The surface covered by this nanobody is a mostly helical patch of a Dabb family protein from Bacteroidota, running on through a loop into a strand. It mixes hydrophobic side chains with charged and polar ones. All structures and affinity outcomes here are computed, and none has been checked by experiment.

Target sequence: MPSEQLPATKKSTDMKEPFVHAVYFWLKEPENLEARKKFEASIKAFIQQSAYVRSSHIGTPAPTSRPVIDSSYSYSLVVTFDSKEDQDKYQEEPVHLKFIEECKELWEKVVVYDSIVLGNEK

Starting nanobody: QVQLQESGGGLVQAGGSLRLSCKASGIDVSINFMTWYRQAPGKERELVALIHYTGGTDTVDSVKGRFTISRDNVQNTVYLEMNNLKPEDTAVYYCNAWSWETMKSYWGQGTQVTVSS

Residues are numbered sequentially along each chain, without an antibody numbering scheme. Each candidate mutates the nanobody and is compared with the baseline, the best design so far.

## Y53K

In CDR2, Y53 only grazes the target's Q91. Can a lysine take its place?

Y53K is expected to reduce affinity sharply, and no reliable binding pose emerges. So light a contact does not explain the loss, though the ring may help shape the loop.

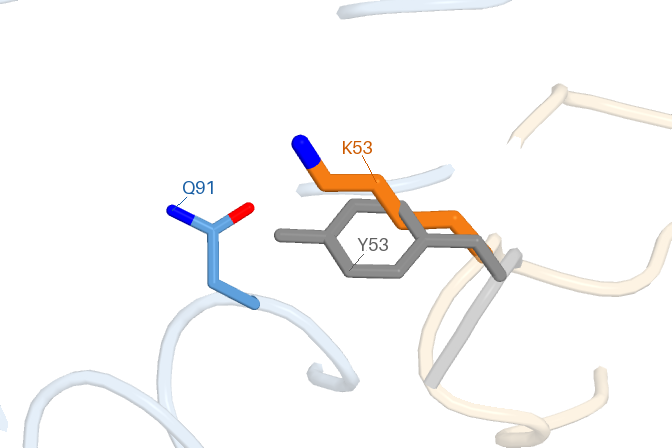
Y53K laid onto the baseline pose near target Q91, with the old side chain gray, the new one orange and target residues blue. Dashes in these pictures mark polar contacts in a single prediction; the text goes by what most predictions agree on, which may be fewer bonds.

## T35V/Y53V

T35 in CDR1 lightly touches the target's E101 and K104, while Y53 brushes its Q91. What happens when both become valine?

A large drop in affinity is predicted, and the model cannot place the nanobody with confidence. Removing the tyrosine may again be costly, but the two mutations cannot be judged separately.

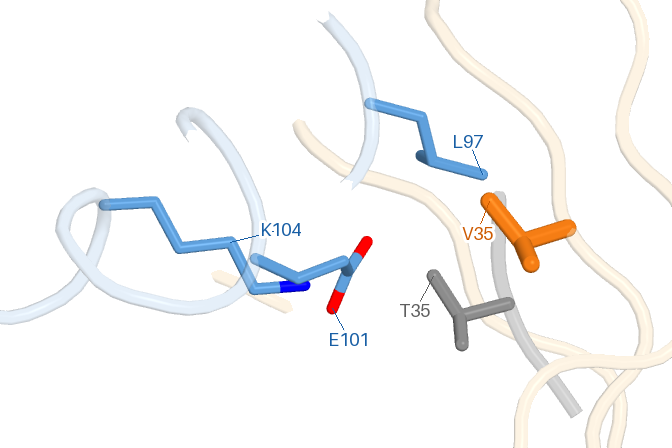
T35V beside target L97, E101 and K104.

## D58N

D58 in CDR2 rests against the target's P94. How does its uncharged counterpart, asparagine, compare?

D58N is expected to reduce affinity. N58 leaves P94 and only skims the target's L97. The nanobody's H52 and Y53 gain hydrogen bonds to target Q91, but F33 and L47 lose contact with target E101, and W98 with target E105. The lost packing seems to outweigh the new bonds.

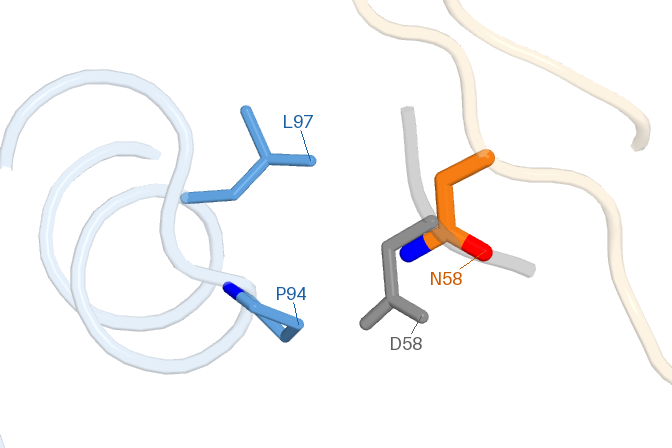
D58N with target P94 and L97.

## G56A

G56 in CDR2 has no side chain and makes only faint contact with the target's E92 and L97. What does adding a methyl group do?

The prediction is enhanced affinity, so G56A enters the baseline. A56 now sits against the target's E92. The methyl probably fills a small gap, and alanine may also restrain a loop that glycine leaves flexible.

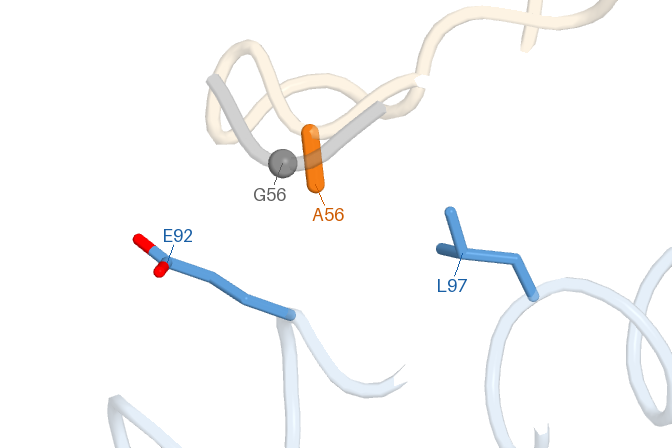
G56A with target E92 and L97.

## W98F

In CDR3, W98 lies against the target's K104 and E105. How does a smaller aromatic ring fare there?

W98F is expected to enhance affinity and is kept alongside G56A. F98 holds on to K104 but gives up E105, and the nanobody's F33 gains a contact with K104 that the previous baseline lacked. Lysine's long hydrocarbon stem suits aromatic neighbours, and the smaller ring may let both settle around it.

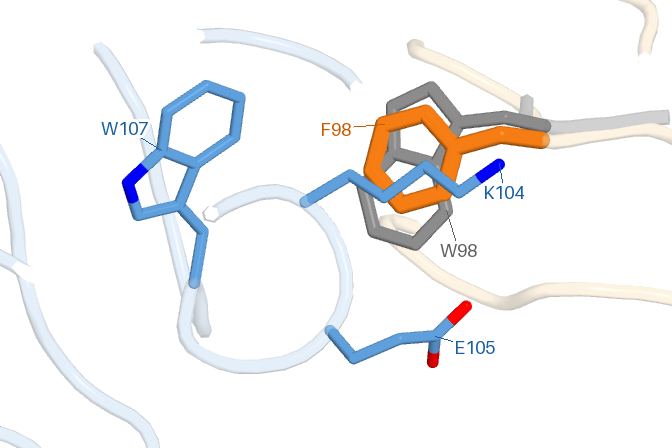
W98F among target K104, E105 and W107.

## W100F

W100, also in CDR3, touches the target's I100 and W107. Does the same swap have the same effect here?

Predicted affinity is essentially unchanged, so the baseline retains W100. F100 still meets the target's I100 but no longer its W107, which suggests that one ring supplies most of what this position needs.

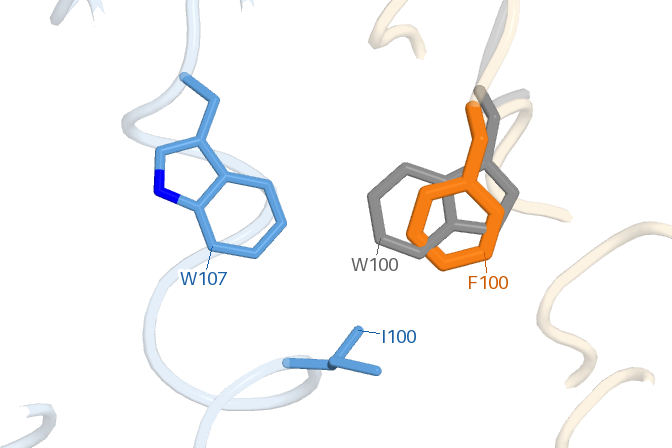
W100F next to target I100 and W107.

## W100V

The nanobody's W100 still spans the target's I100 and W107. Can valine, hydrophobic but much smaller, do that job?

With W100V, expected affinity falls steeply and the pose becomes uncertain. Since phenylalanine is tolerated, the likely requirement is a broad or long side chain that can reach this hydrophobic patch.

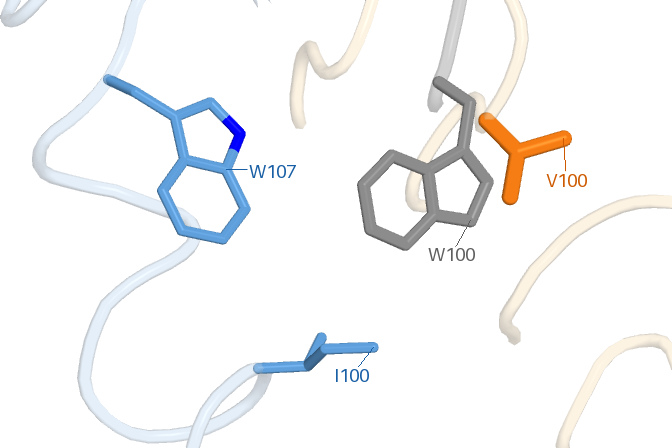
W100V by target I100 and W107.

## H52N/T54Y

In this baseline, CDR2's H52 leans on the target's L97, and T54 hardly reaches its E92. What comes of shrinking the first and enlarging the second?

Together, H52N/T54Y are expected to enhance affinity, and both join the baseline. N52 hydrogen-bonds to the backbone of target Q91. Y54 lies along the target's D88, Q91 and E92, and hydrogen-bonds to D88. The nanobody's Y53 also gains contact with target I100, and A56 with target L97. The loop appears to fit the helical surface more closely, though neither mutation can claim the gain alone.

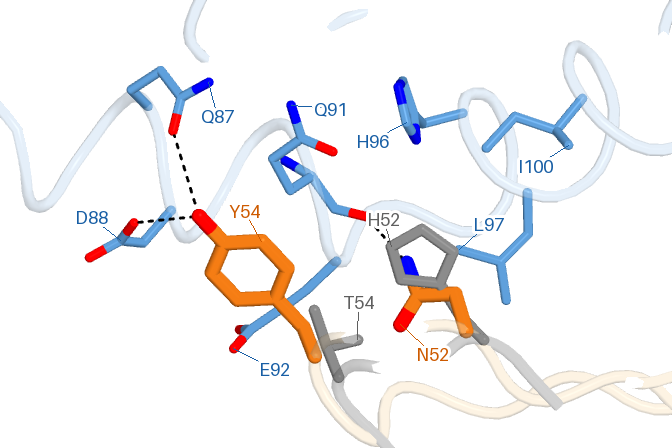
H52N/T54Y among target D88, Q91, E92 and L97.

## L50F

L50 in CDR2 contacts the target's L97 and E101. How would a bulkier hydrophobic residue sit between them?

L50F is expected to reduce affinity. F50 touches the same two residues, so the contacts do not account for the decline. A rigid ring may simply fit this space less comfortably.

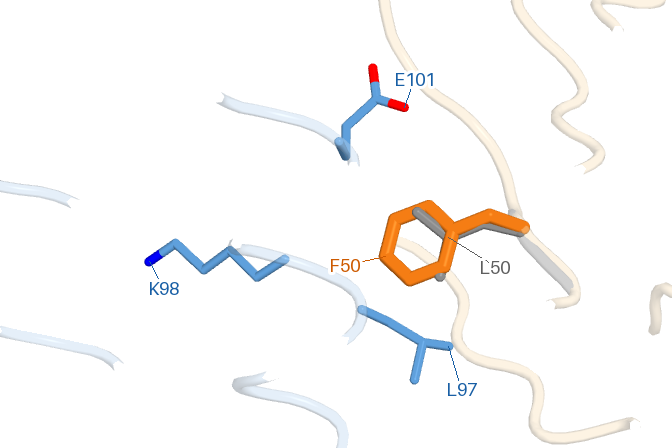
L50F facing target L97, K98 and E101.

## N52F

The nanobody's N52 hydrogen-bonds to the backbone of target Q91. What if that polar link is traded for a phenyl ring?

The trade is predicted to cut affinity severely. F52 does reach the target's H96, L97 and I100, but it cannot form the side-chain hydrogen bond. Neighbouring Y53 also loses its own hydrogen bond to target Q91 and its contact with target I100. The ring probably pushes Y53 out of position.

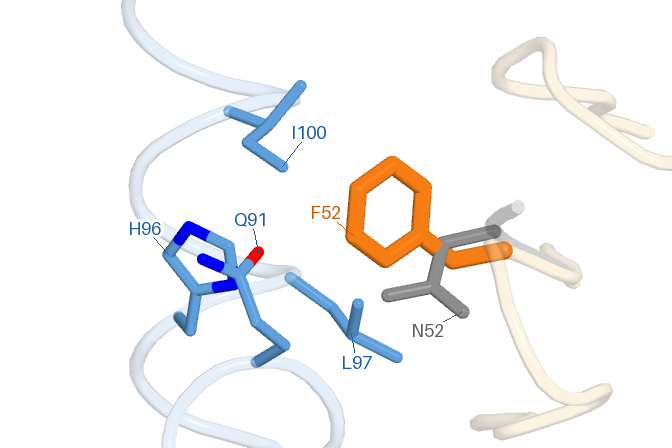
N52F with target Q91, H96, L97 and I100.

## T35S/Y54F

The nanobody's T35 just brushes target K104, while Y54 covers target D88, Q91 and E92 and hydrogen-bonds to D88. What follows from removing a methyl from one and a hydroxyl from the other?

Reduced affinity is the expected result. S35 makes only light contact with the target's E101 and K104. F54 keeps the tyrosine's packing but loses the bond to D88. That missing bond is a plausible cause, although T35S may contribute.

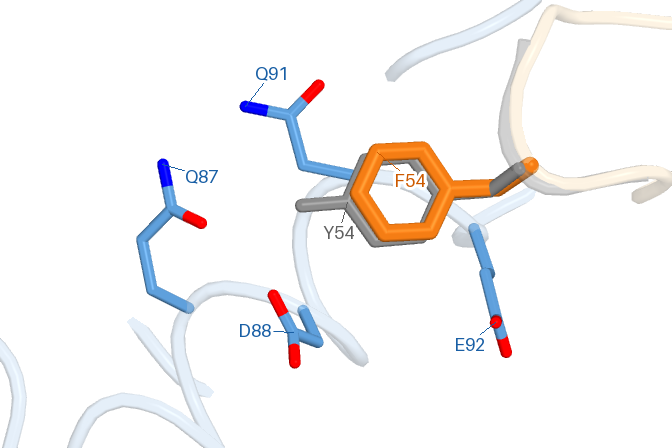
Y54F against target Q87, D88, Q91 and E92.

## F98L

F98 in CDR3 now rests on the target's K104 and W107. Can leucine serve in place of the ring?

F98L is expected to reduce affinity greatly, leaving no dependable pose. Leucine is hydrophobic too, but it lacks the flat face that probably fits against the lysine and tryptophan.

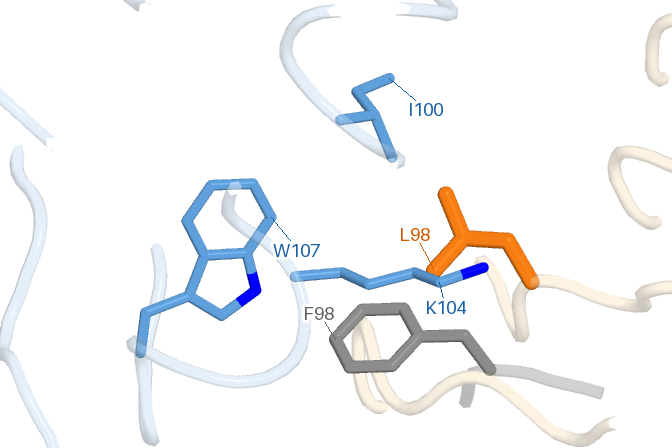
F98L near target I100, K104 and W107.

## F98M

Methionine is longer and more flexible than leucine. Can it take over F98's contacts with the target's K104 and W107?

Predicted affinity again drops far below the baseline, and the nanobody's placement is unresolved. With tryptophan and phenylalanine both accommodated, this position appears to need an aromatic ring.

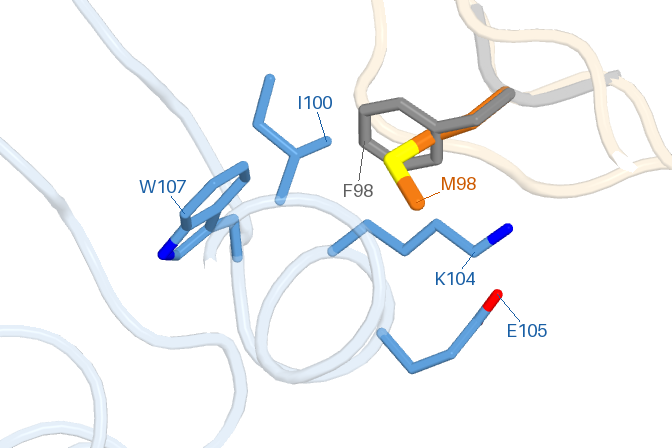
F98M laid onto the baseline pose near target I100, K104, E105 and W107.

## M103L

M103 in CDR3 stretches across the target's W107, E108, K109 and V110. How does a branched leucine compare?

No real change in affinity is expected, and M103 stays. L103 loses K109 but keeps the other three contacts, so either hydrophobic side chain seems adequate along this strand.

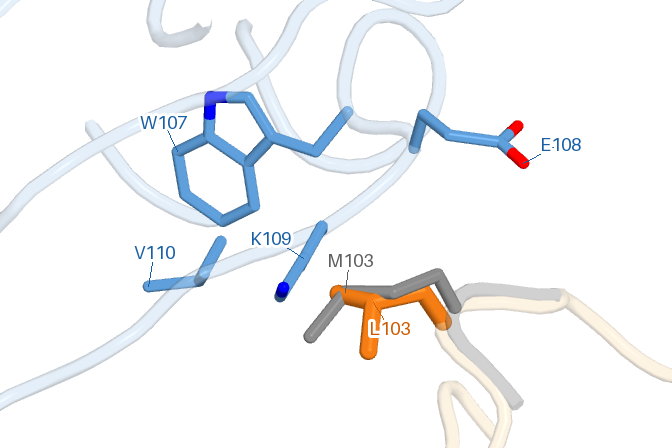
M103L along target W107, E108, K109 and V110.

## F33I

F33 in CDR1 nestles among the target's L97, I100, E101 and K104. What does isoleucine do in that spot?

F33I is expected to reduce affinity. Of those four residues, I33 retains only I100. The nanobody also loses the contact of L50 with target E101, that of Y53 with target I100, and the hydrogen bond from N96 to target K104. The ring seems both to cover the helix and to keep its neighbours in place.

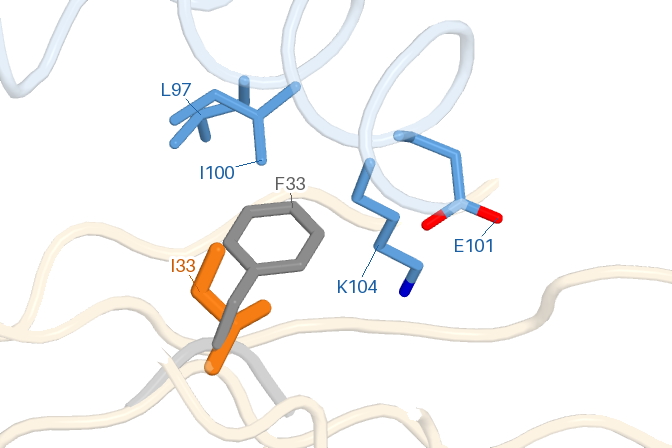
F33I with target L97, I100, E101 and K104.

## Y53F/F98E

The nanobody's Y53 hydrogen-bonds to target Q91 and touches target I100, while F98 meets target K104 and W107. What happens if the tyrosine loses its hydroxyl and an acid is placed near that lysine?

The pair is expected to reduce affinity drastically. The nanobody adopts a different pose, with F53 against the target's A41 and K44, and E98 grazing its K37 and A41. Losing the ring at 98 is a likely factor, given the leucine and methionine results, but the effect of Y53F remains unknown.

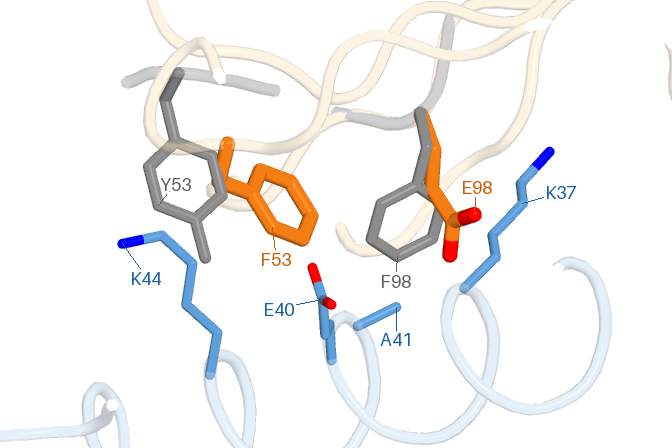
Y53F/F98E near target K37, E40, A41 and K44, with the old nanobody laid onto the new pose.

## F33Y

The nanobody's F33 contacts the target's L97, I100, E101 and K104. What does a hydroxyl on that ring change?

For F33Y, the prediction is reduced affinity. Y33 stays against I100, E101 and K104, and hydrogen-bonds to E101 and the backbone of L97. However, the nanobody's L50 loses its contact with E101, and N96 its hydrogen bond to K104. F33I causes these same two losses, suggesting that the surrounding contacts depend on phenylalanine's particular fit.

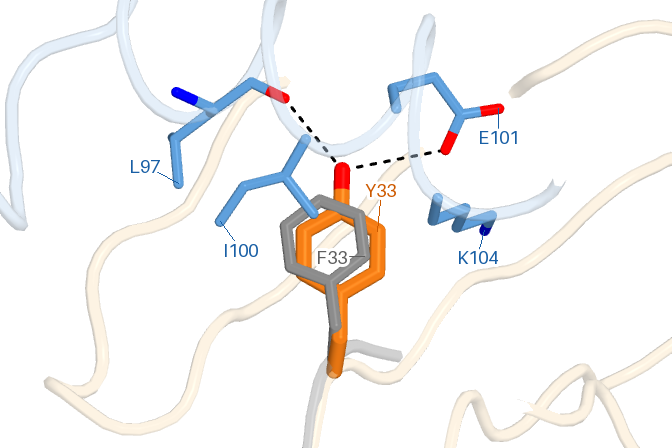
F33Y among target L97, I100, E101 and K104.

## What this target wants

The best design carries H52N/T54Y/G56A/W98F. Its interface is modelled with confidence, and it is expected to enhance affinity greatly over the starting nanobody.

Final nanobody: QVQLQESGGGLVQAGGSLRLSCKASGIDVSINFMTWYRQAPGKERELVALINYYGATDTVDSVKGRFTISRDNVQNTVYLEMNNLKPEDTAVYYCNAFSWETMKSYWGQGTQVTVSS

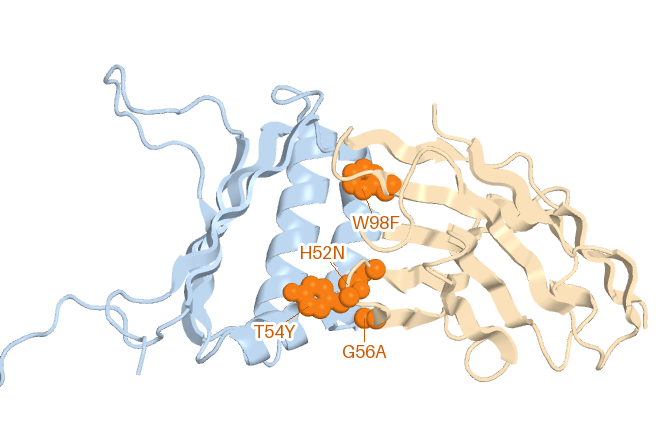
The final complex, with the target pale blue, the nanobody pale orange and the mutated side chains as orange spheres.

The predictions favor aromatic rings over the target's L97, I100, K104 and W107. On the nanobody, that means phenylalanine at 33 and 98, and tryptophan or phenylalanine at 100. Leucine is preferred to phenylalanine at 50, while methionine or leucine serves at 103.

Along the target's D88, Q91 and E92, they favor a CDR2 that combines packing with hydrogen bonds: a compact polar asparagine at 52, tyrosines at 53 and 54, and a small alanine at 56. Aspartate also fares better than asparagine at 58. The nanobody's Y37, N96 and S105 supply hydrogen bonds to the target's E101, K104 and E105, and L47 rests on E101, though no candidate tests these positions.

The modelled results argue against nonaromatic replacements at nanobody positions 33, 53, 98 and 100, and against phenylalanine at 50 or 52. They also discourage gaining a hydrogen bond at the expense of the contacts around it.